A leucine on one helix of the target, an ArsR family transcriptional regulator from Negativicutes, meets the starting minibinder in two ways: its side chain offers a nonpolar surface, and its backbone accepts a hydrogen bond. All structures and outcomes here are computed rather than measured, with changes in binding reflecting how a model rates each predicted interface.

Target sequence: MTTLEGHASREIRGRIMKILKLNYPQQTGDKLIAEILLDAQYSTSPAAVETHLIYLREKGYITLEEAECLGVSRKLAKLLPKGIDLIEGNIPQDVGVDLDG

Starting design, 84 residues: SDVAGMSDEELIRILREAEEALRSPNPSLEQLRRAAEILAAIEPSQREELERKMKIYGRDKEFKKIVIYNLIHALLELLHRRAQ

The predicted pose of the binder on its target:
């Protein structure tokens, strides 16, 4: 089991989904997500947040747009309807995304 | 409201106030309301949804911090664009 498959990773991905819901329909940058997670005392890093965002995009729960602002690359995340349905319990739970923690 | 009419000094004062609010583990409802109003002035199209969320999550300390974070980042982006 890689770090991406660990309990902490599933909790962080669940928290990311909730952050995106709180900020929906506004796009949320990967750096802002990392700041919010660190303020909530999750042990994570910007690189780890980017990896979690890619995971969530591959699962179909979010869009992830790459943008360049002032010469710096950013990743902007936003929930897709499937991601909203997951959070609201309208589709089966995903073991990779712990929404209960 | 007309955010384009605010001076850089006014925006920086608001930014410092928002940063001070985040030093509390649970910002006050008044701090949340102020942050939300300024954020809605910066992004008027978001006002209705923000007001709806305030009714649902207005006592949640994490939601309060998220709104204040959003304001800080909106202010930093606005100040950065003005410096260009």
């Amino acid at each position: 089991m890689t770090t991406l498959e660990g309990h902490a990773s599933r909790e962080i991905r669940g928290r990311i989904m909730k952050i995106l819901k709180l900020n929906y329909p506004q796009q949320t940058g990967d750096k802002l997500i990392a700041e919010i997670l660190l303020d909530a005392q999750y042990s994570t890093s910007p690189a780890a947040v980017e990896t979690h965002l890619i995971y969530l995009r591959e699962k179909g729960y979010i869009t992830l747009e790459e943008a360049e602002c002032l010469g710096v690359s950013r990743k902007l995340a936003k929930l897709l309807p499937k991601g909203i349905d997951l959070i609201e319990g309208n589709i089966p739970q995903d073991v990779g995304v712990d929404l209960d923690g | 409201s007309d955010v384009a009419g605010m001076s850089d000094e006014e925006l920086i004062r608001i930014l410092r106030e928002a940063e001070e609010a985040l030093r509390s583990p649970n910002p006050s409802l008044e701090q949340l309301r102020r942050a939300a109003e300024i954020l809605a002035a910066i992004e008027p199209s978001q006002r209705e949804e923000l007001e709806r969320k305030m009714k649902i999550y207005g006592r949640d300390k994490e939601f309060k911090k998220i709104v204040i974070y959003n304001l800080i980042h909106a202010l930093l982006e606005l100040l950065h664009r003005r410096a260009q």

That leucine is target Leu22. Binder helix 3 approaches it with Lys53 and Tyr57, and helix 4 with Ile66. Helix 4 also runs along target Leu32, Glu35, Ile36 and Asp39 and reaches a target loop at Leu70.

## Design 1: L22F and E62V

The binder's own Leu22, on helix 1, has no consistent contact with the target, while its Glu62, on helix 4, forms a salt bridge with target Arg15. With L22F and E62V, predicted affinity increases greatly, and the design becomes the running best. Phe22 lies against target Leu32 and Glu35, and Val62 against target Leu22 and Ile36. Burying nonpolar surface at two places probably outweighs the lost charge pair, though the share of each replacement is unresolved.

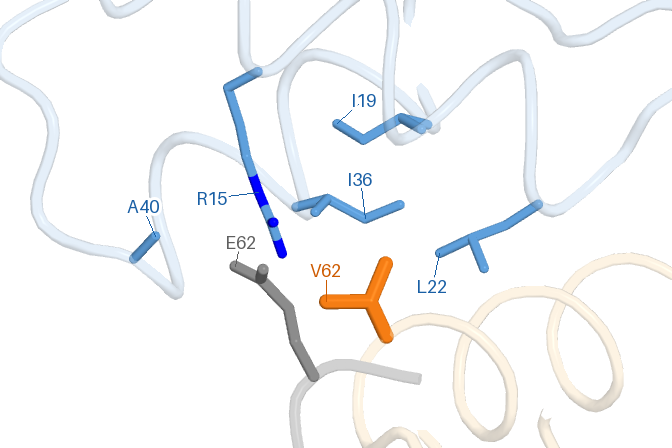
E62V is shown near target Arg15, Leu22 and Ile36, with the old side chain gray, the new one orange and target residues blue. Throughout, dashed lines are the polar contacts of just the one model drawn; the text follows the consensus of the predictions, so the two can differ.

## Design 2: E49D and V62L

E49D shortens a helix 3 glutamate that rests on target Pro25, and V62L enlarges the valine beside target Leu22 and Ile36. The design ranks lower, so neither is kept. Asp49 only grazes target Tyr24 and Pro25. Leu62 additionally reaches target Ile19, but binder Phe22 leaves target Leu32, and binder Lys53 loses a hydrogen bond to the backbone of target Asn23. The longer leucine may gain its contact at its neighbours' expense.

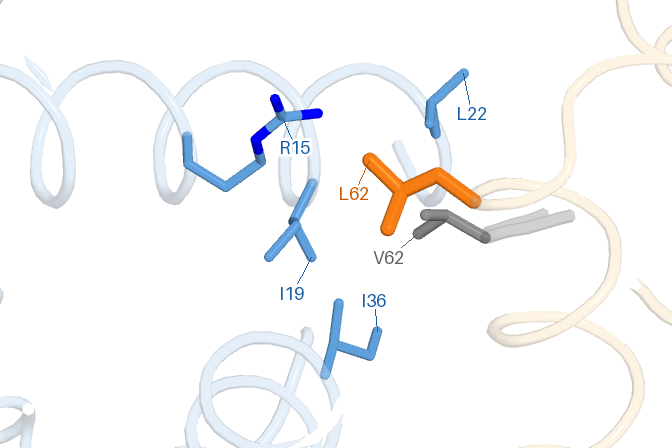
V62L is shown with target Arg15, Ile19, Leu22 and Ile36.

## Design 3: Q46M and E77F

Q46M and E77F replace two polar residues at the margins, where binder Gln46 brushes target Gln26 and binder Glu77 brushes target Cys69 and Leu70. Predicted affinity is essentially unchanged, and the running best stands. Met46 settles against target Gln26, but Phe77 makes as little contact as the glutamate. Added hydrophobicity seems to offer little when it meets a polar partner or fails to seat.

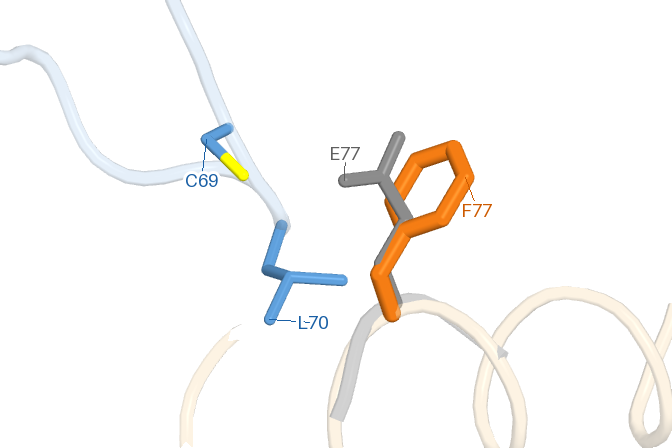
E77F is shown beside target Cys69 and Leu70.

## Design 4: L76K and E77M

L76K replaces a leucine that lies on target Leu70, and E77M the glutamate that skims target Cys69 and Leu70. This design outperforms the running best in silico, and both replacements are carried forward. Lys76 hardly meets target Leu70, but Met77 fits against both that residue and target Cys69, and binder Lys65 now leans on target Asp39. A flexible methionine may follow this nonpolar surface better than a charged glutamate or a rigid ring, although the lysine could also contribute.

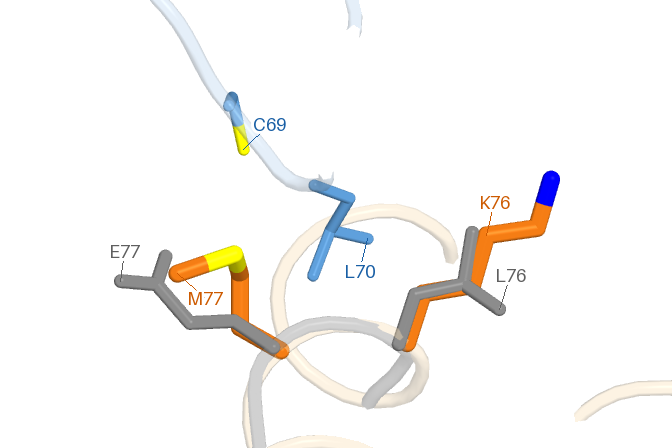
E77M and L76K are shown with target Cys69 and Leu70.

## Design 5: I66V and M77R

Binder Ile66 nestles among target Leu22, Asn23, Leu32 and Ile36, and binder Met77 covers target Cys69 and Leu70. The design carrying I66V and M77R is expected to be a much weaker binder and is set aside. Val66 retains only target Asn23, and Arg77 finds no lasting partner. Valine appears too short to span the hydrophobic patch, and arginine's charge is probably ill suited to the surface that methionine covers.

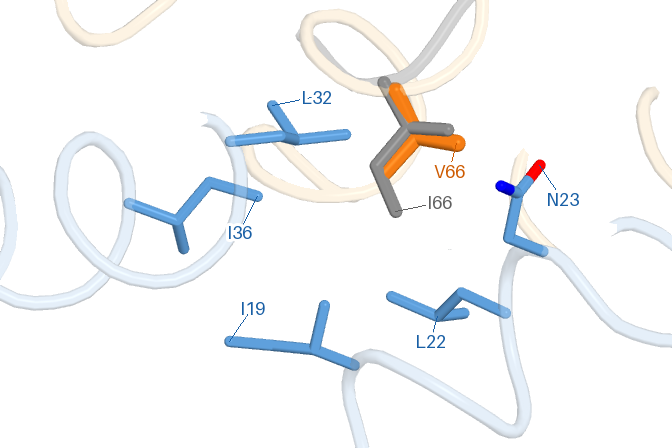
I66V is shown among target Leu22, Asn23, Leu32 and Ile36.

## Design 6: I66N and K76L

I66N puts an amide in place of the isoleucine between target Leu22 and Ile36, while K76L restores leucine where lysine grazes target Leu70. Predicted affinity decreases sharply, and both are dropped. The model cannot place the binder reliably, so no new contacts can be read. Since Leu76 is compatible with a defined complex in earlier designs, the likelier cause is a polar group facing nonpolar side chains at position 66.

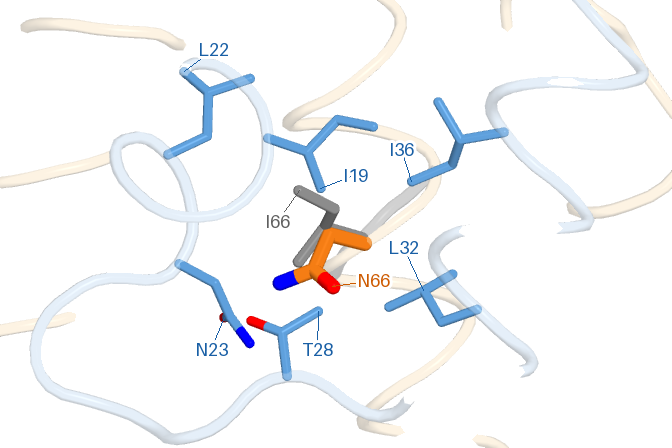
I66N is laid onto the earlier design's pose, near target Leu22, Asn23, Leu32 and Ile36.

## Design 7: K53N and H80I

Binder Lys53 donates hydrogen bonds to the backbone of target Asn23 and Tyr24, and binder His80 rests on target Leu70. With K53N and H80I, the design ranks far lower and is not retained. Ile80 still meets target Leu70, whereas Asn53 makes only glancing contact with target Leu22 and Tyr24. Asparagine can donate hydrogen bonds too, but it probably lacks the length to reach these carbonyls.

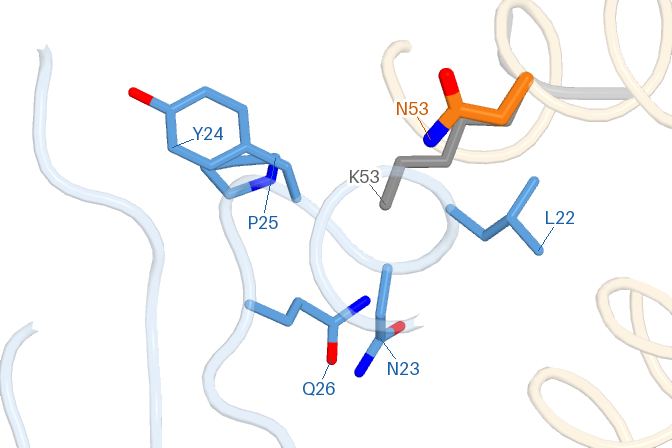
K53N is shown beside the target segment from Leu22 to Gln26.

## Design 8: F22W and I66F

F22W enlarges the ring lying on target Leu32 and Glu35, and I66F introduces a ring where isoleucine meets target Leu22, Asn23, Leu32 and Ile36. By the model, this design is far less likely to bind, and the running best stays. No dependable arrangement of the complex emerges. Both positions face target Leu32, so added bulk at either could crowd the interface.

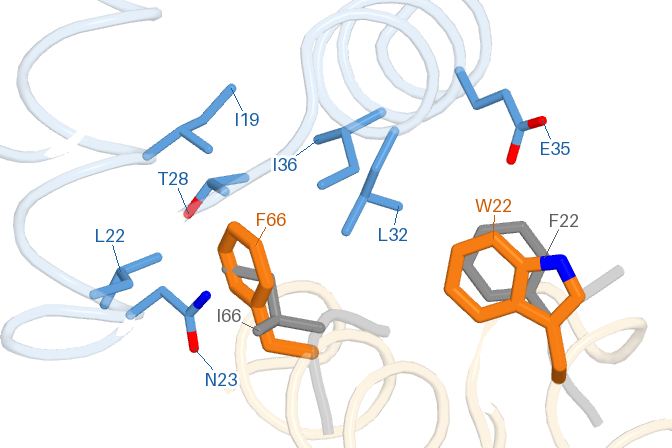
I66F and F22W are shown with target Leu22, Leu32, Glu35 and Ile36.

## Design 9: Y57F and I66G

Y57F removes the hydroxyl from a tyrosine resting on target Leu22, and I66G removes the entire side chain from the same hydrophobic patch. The design underperforms heavily in silico and is discarded. Its position on the target is uncertain. Glycine is the more plausible cause, since it would leave a cavity and tends to destabilize helices, while phenylalanine preserves the aromatic ring.

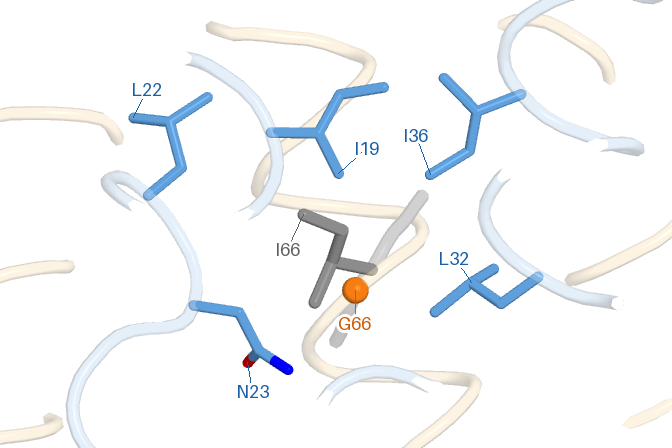
I66G is shown with target Ile19, Leu22, Asn23, Leu32 and Ile36.

## Design 10: K53Y and D60G

K53Y replaces the lysine bonded to the backbone of target Asn23 and Tyr24, and D60G a loop aspartate touching target Leu22. Predicted affinity decreases steeply, so neither is adopted. The model settles on no trustworthy complex. Tyrosine may be unable to mimic lysine's flexible, charged reach, and glycine may loosen the loop between binder helices 3 and 4.

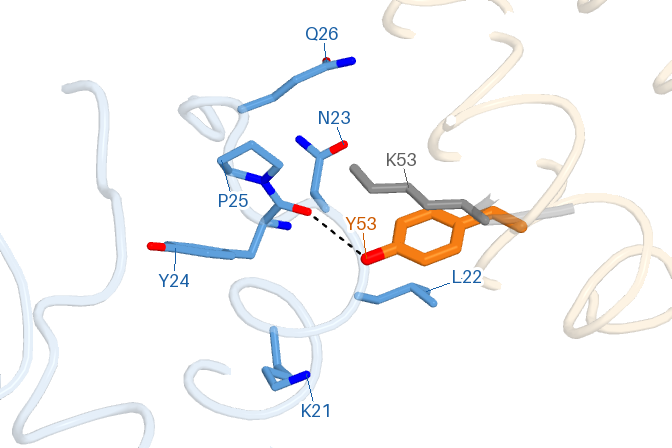
K53Y is shown along the target segment from Lys21 to Gln26.

## Design 11: I66Y and H73I

I66Y alters the isoleucine facing target Leu22, Leu32 and Ile36. H73I removes a histidine that touches target Cys69 and hydrogen bonds to target Arg74. The design ranks far below the running best, which is retained. With no reliable placement to inspect, two explanations remain open: tyrosine may be too large for the patch, and the bond that isoleucine cannot form may matter.

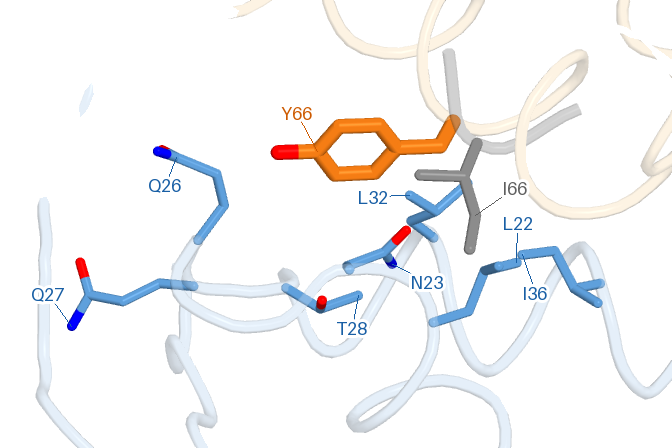
I66Y is shown near target Leu22, Asn23, Leu32 and Ile36.

## Design 12: F22L and Q46Y

F22L returns leucine to the position where phenylalanine covers target Leu32 and Glu35. Q46Y replaces a glutamine that, in the running best, hydrogen bonds to target Gln26. A much weaker binder is expected, and the pair is dropped. Tyr46 lies against target Gln26 without that bond, binder Leu22 has no stable contact, and binder Met77 slips off target Cys69. Leucine probably cannot bridge the gap from helix 1, though the tyrosine may add to the loss.

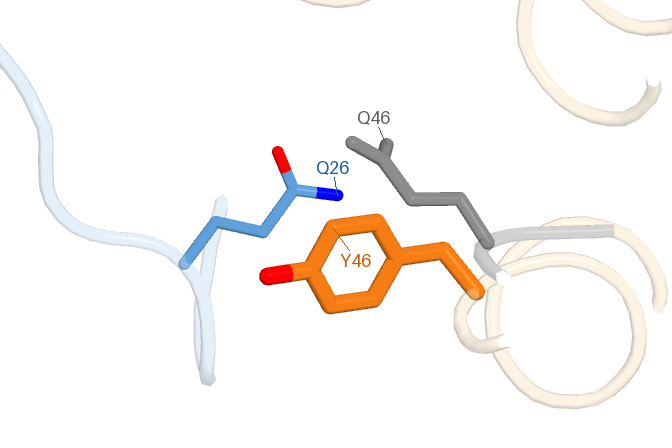
Q46Y is shown beside target Gln26.

## Design 13: Y57I and F63A

Binder Tyr57 rests on target Leu22, which binder Phe63 only brushes. Y57I and F63A make binding far less likely by the model, and neither is kept. Ile57 loses steady hold of the target, while Ala63 remains marginal. The branched isoleucine may present the wrong shape, and removing the ring at position 63 could disturb the binder's internal packing.

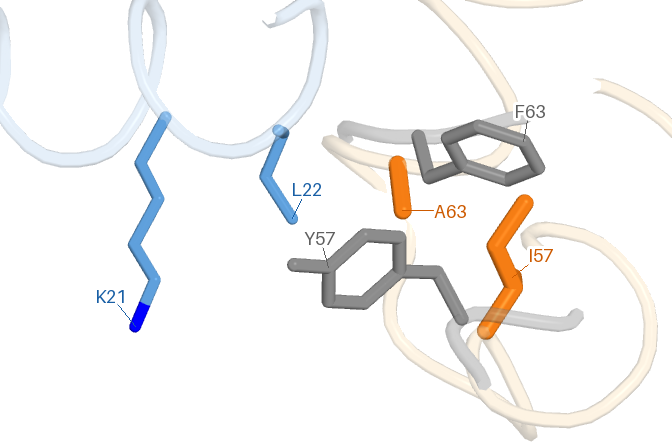
Y57I and F63A are shown with target Lys21 and Leu22.

## Design 14: F22L and Y69F

F22L and Y69F change two rings that meet target Leu32, the first of which also touches target Glu35. Predicted affinity decreases greatly, leaving the running best in place. Phe69 still contacts target Leu32, but binder Leu22 merely skims target Glu35. Together with design 12, this suggests that Phe22 supplies useful reach, although a role for the Tyr69 hydroxyl cannot be excluded.

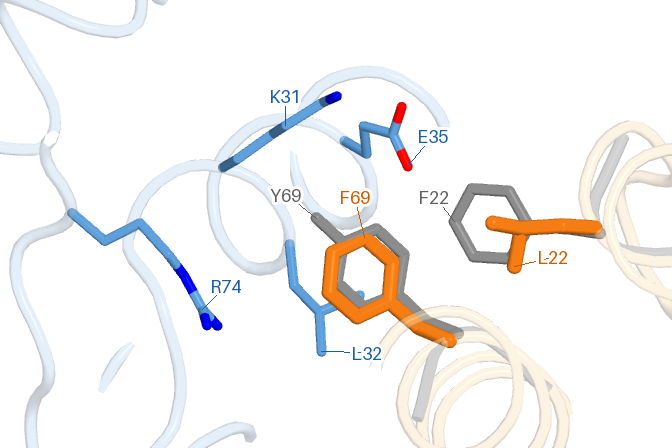
Y69F and F22L are shown with target Lys31, Leu32, Glu35 and Arg74.

## Design 15: Y57D and Y69V

Y57D and Y69V put smaller residues in place of the tyrosines on target Leu22 and Leu32, respectively. The design underperforms by a wide margin in silico and is set aside. Both new residues keep those partners, but the binder shifts: its Phe22 leaves target Glu35, its Glu49 leaves target Pro25, and its Lys53 loses the bond to target Asn23. The rings may therefore help set how the binder sits.

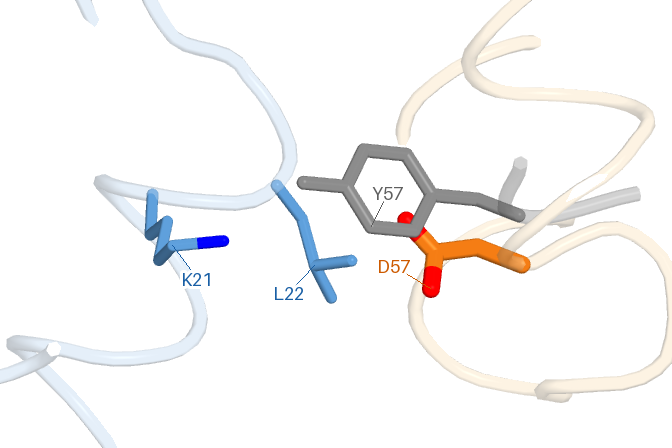
Y57D is shown next to target Lys21 and Leu22.

## Design 16: V62W and N70L

Binder Val62 fits against target Leu22 and Ile36, and binder Asn70 hydrogen bonds to target Asn23. With V62W and N70L, the design is expected to bind much more weakly and is not carried forward. The modelled complex is too uncertain to interpret. Tryptophan probably overfills a space where even leucine accompanies a decline, and Leu70 on the binder cannot replace the amide's hydrogen bond.

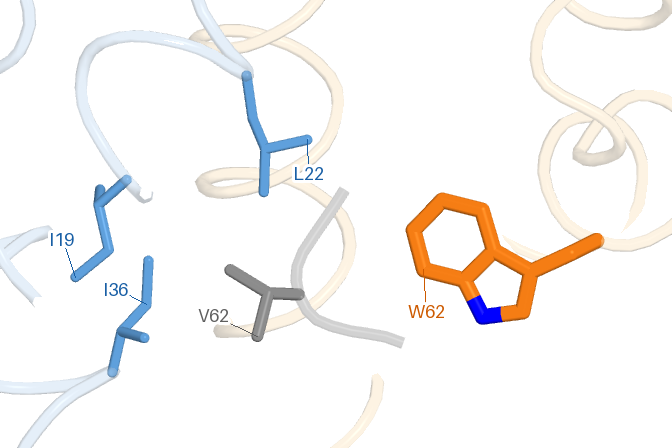
V62W is laid onto the earlier design's pose, beside target Ile19, Leu22 and Ile36.

## Design 17: K53Y and M77V

K53Y exchanges the lysine that bonds to the target backbone at Asn23 and Tyr24, and M77V shortens the methionine on target Cys69 and Leu70. The design ranks far lower, and both are dropped. No credible docking is obtained. The resemblance to design 10 points toward K53Y, though valine may also fall short of the surface that methionine reaches.

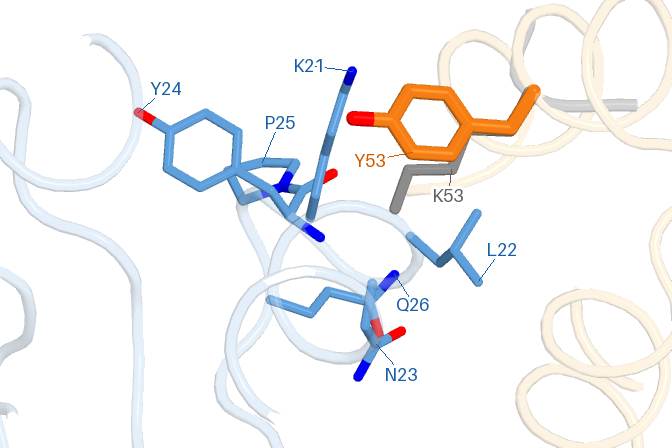
K53Y is laid onto the earlier design's pose, along target Lys21 to Gln26.

## Design 18: Y57N and F63M

Y57N replaces the tyrosine lying on target Leu22, and F63M the phenylalanine that scarcely meets it. A large decrease in predicted affinity follows, so the running best holds. Asn57 still touches target Leu22 and Met63 stays peripheral, but binder Lys53 loses its bond to target Tyr24 and binder Ile66 parts from target Ile36. One or both rings may help position neighbouring interface residues.

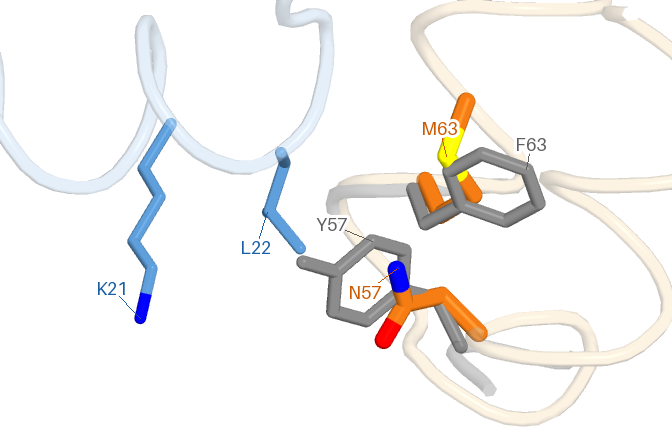
Y57N and F63M are shown with target Lys21 and Leu22.

## Design 19: Q46H and E49D

On helix 3, Q46H replaces the glutamine hydrogen bonded to target Gln26, and E49D the glutamate resting on target Pro25. The design ranks higher and becomes the running best. His46 only grazes target Gln26, and Asp49 is similarly remote from target Tyr24 and Pro25, so the contacts do not explain the gain. E49D also occurs in the lower-ranked design 2, and neither replacement can be credited alone.

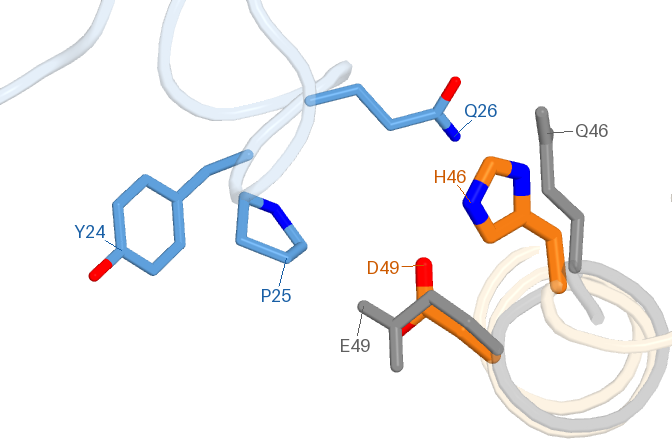
E49D and Q46H are shown with target Tyr24, Pro25 and Gln26.

## What the target asks of a binder

Design 19 is the best overall. It carries L22F, Q46H, E49D, E62V, L76K and E77M, ranks far higher than the starting design, and has a confidently predicted interface.

Final sequence: SDVAGMSDEELIRILREAEEAFRSPNPSLEQLRRAAEILAAIEPSHREDLERKMKIYGRDKVFKKIVIYNLIHALKMLLHRRAQ

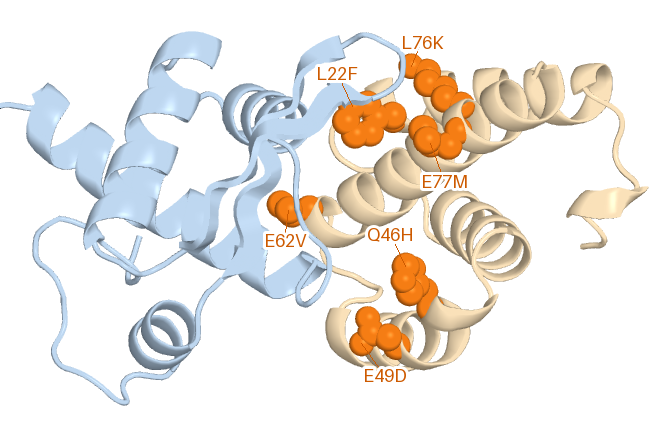
The whole final complex is shown with the target pale blue, the binder pale orange and side chains that differ from the start as orange spheres.

Because the replacements come in pairs, preferences at single positions are inferences. The predictions favor a closely fitted nonpolar cover over target Leu22, Leu32 and Ile36, with binder Ile66 at the centre, the compact Val62 beside it, and the aromatic Phe22, Tyr57 and Tyr69 around them. At target Cys69 and Leu70, they favor a flexible nonpolar residue, binder Met77, with binder His80 also meeting the leucine.

The favored designs surround this packing with polar links. The long binder Lys53 reaches the backbone of target Tyr24, binder Lys65 pairs with target Asp39, binder Asn70 bonds to target Asn23, and binder His73 bonds to target Arg74. Binder His46 and Asp49 are favored together, despite little direct contact.

The predictions disfavor designs with a smaller, polar or aromatic residue at binder position 66, extra bulk at 62, leucine or tryptophan at 22, a nonaromatic residue at 57, arginine or valine at 77, or loss of the lysine at 53. On this target, they reward hydrophobic side chains chiefly when size and shape match the surface beneath.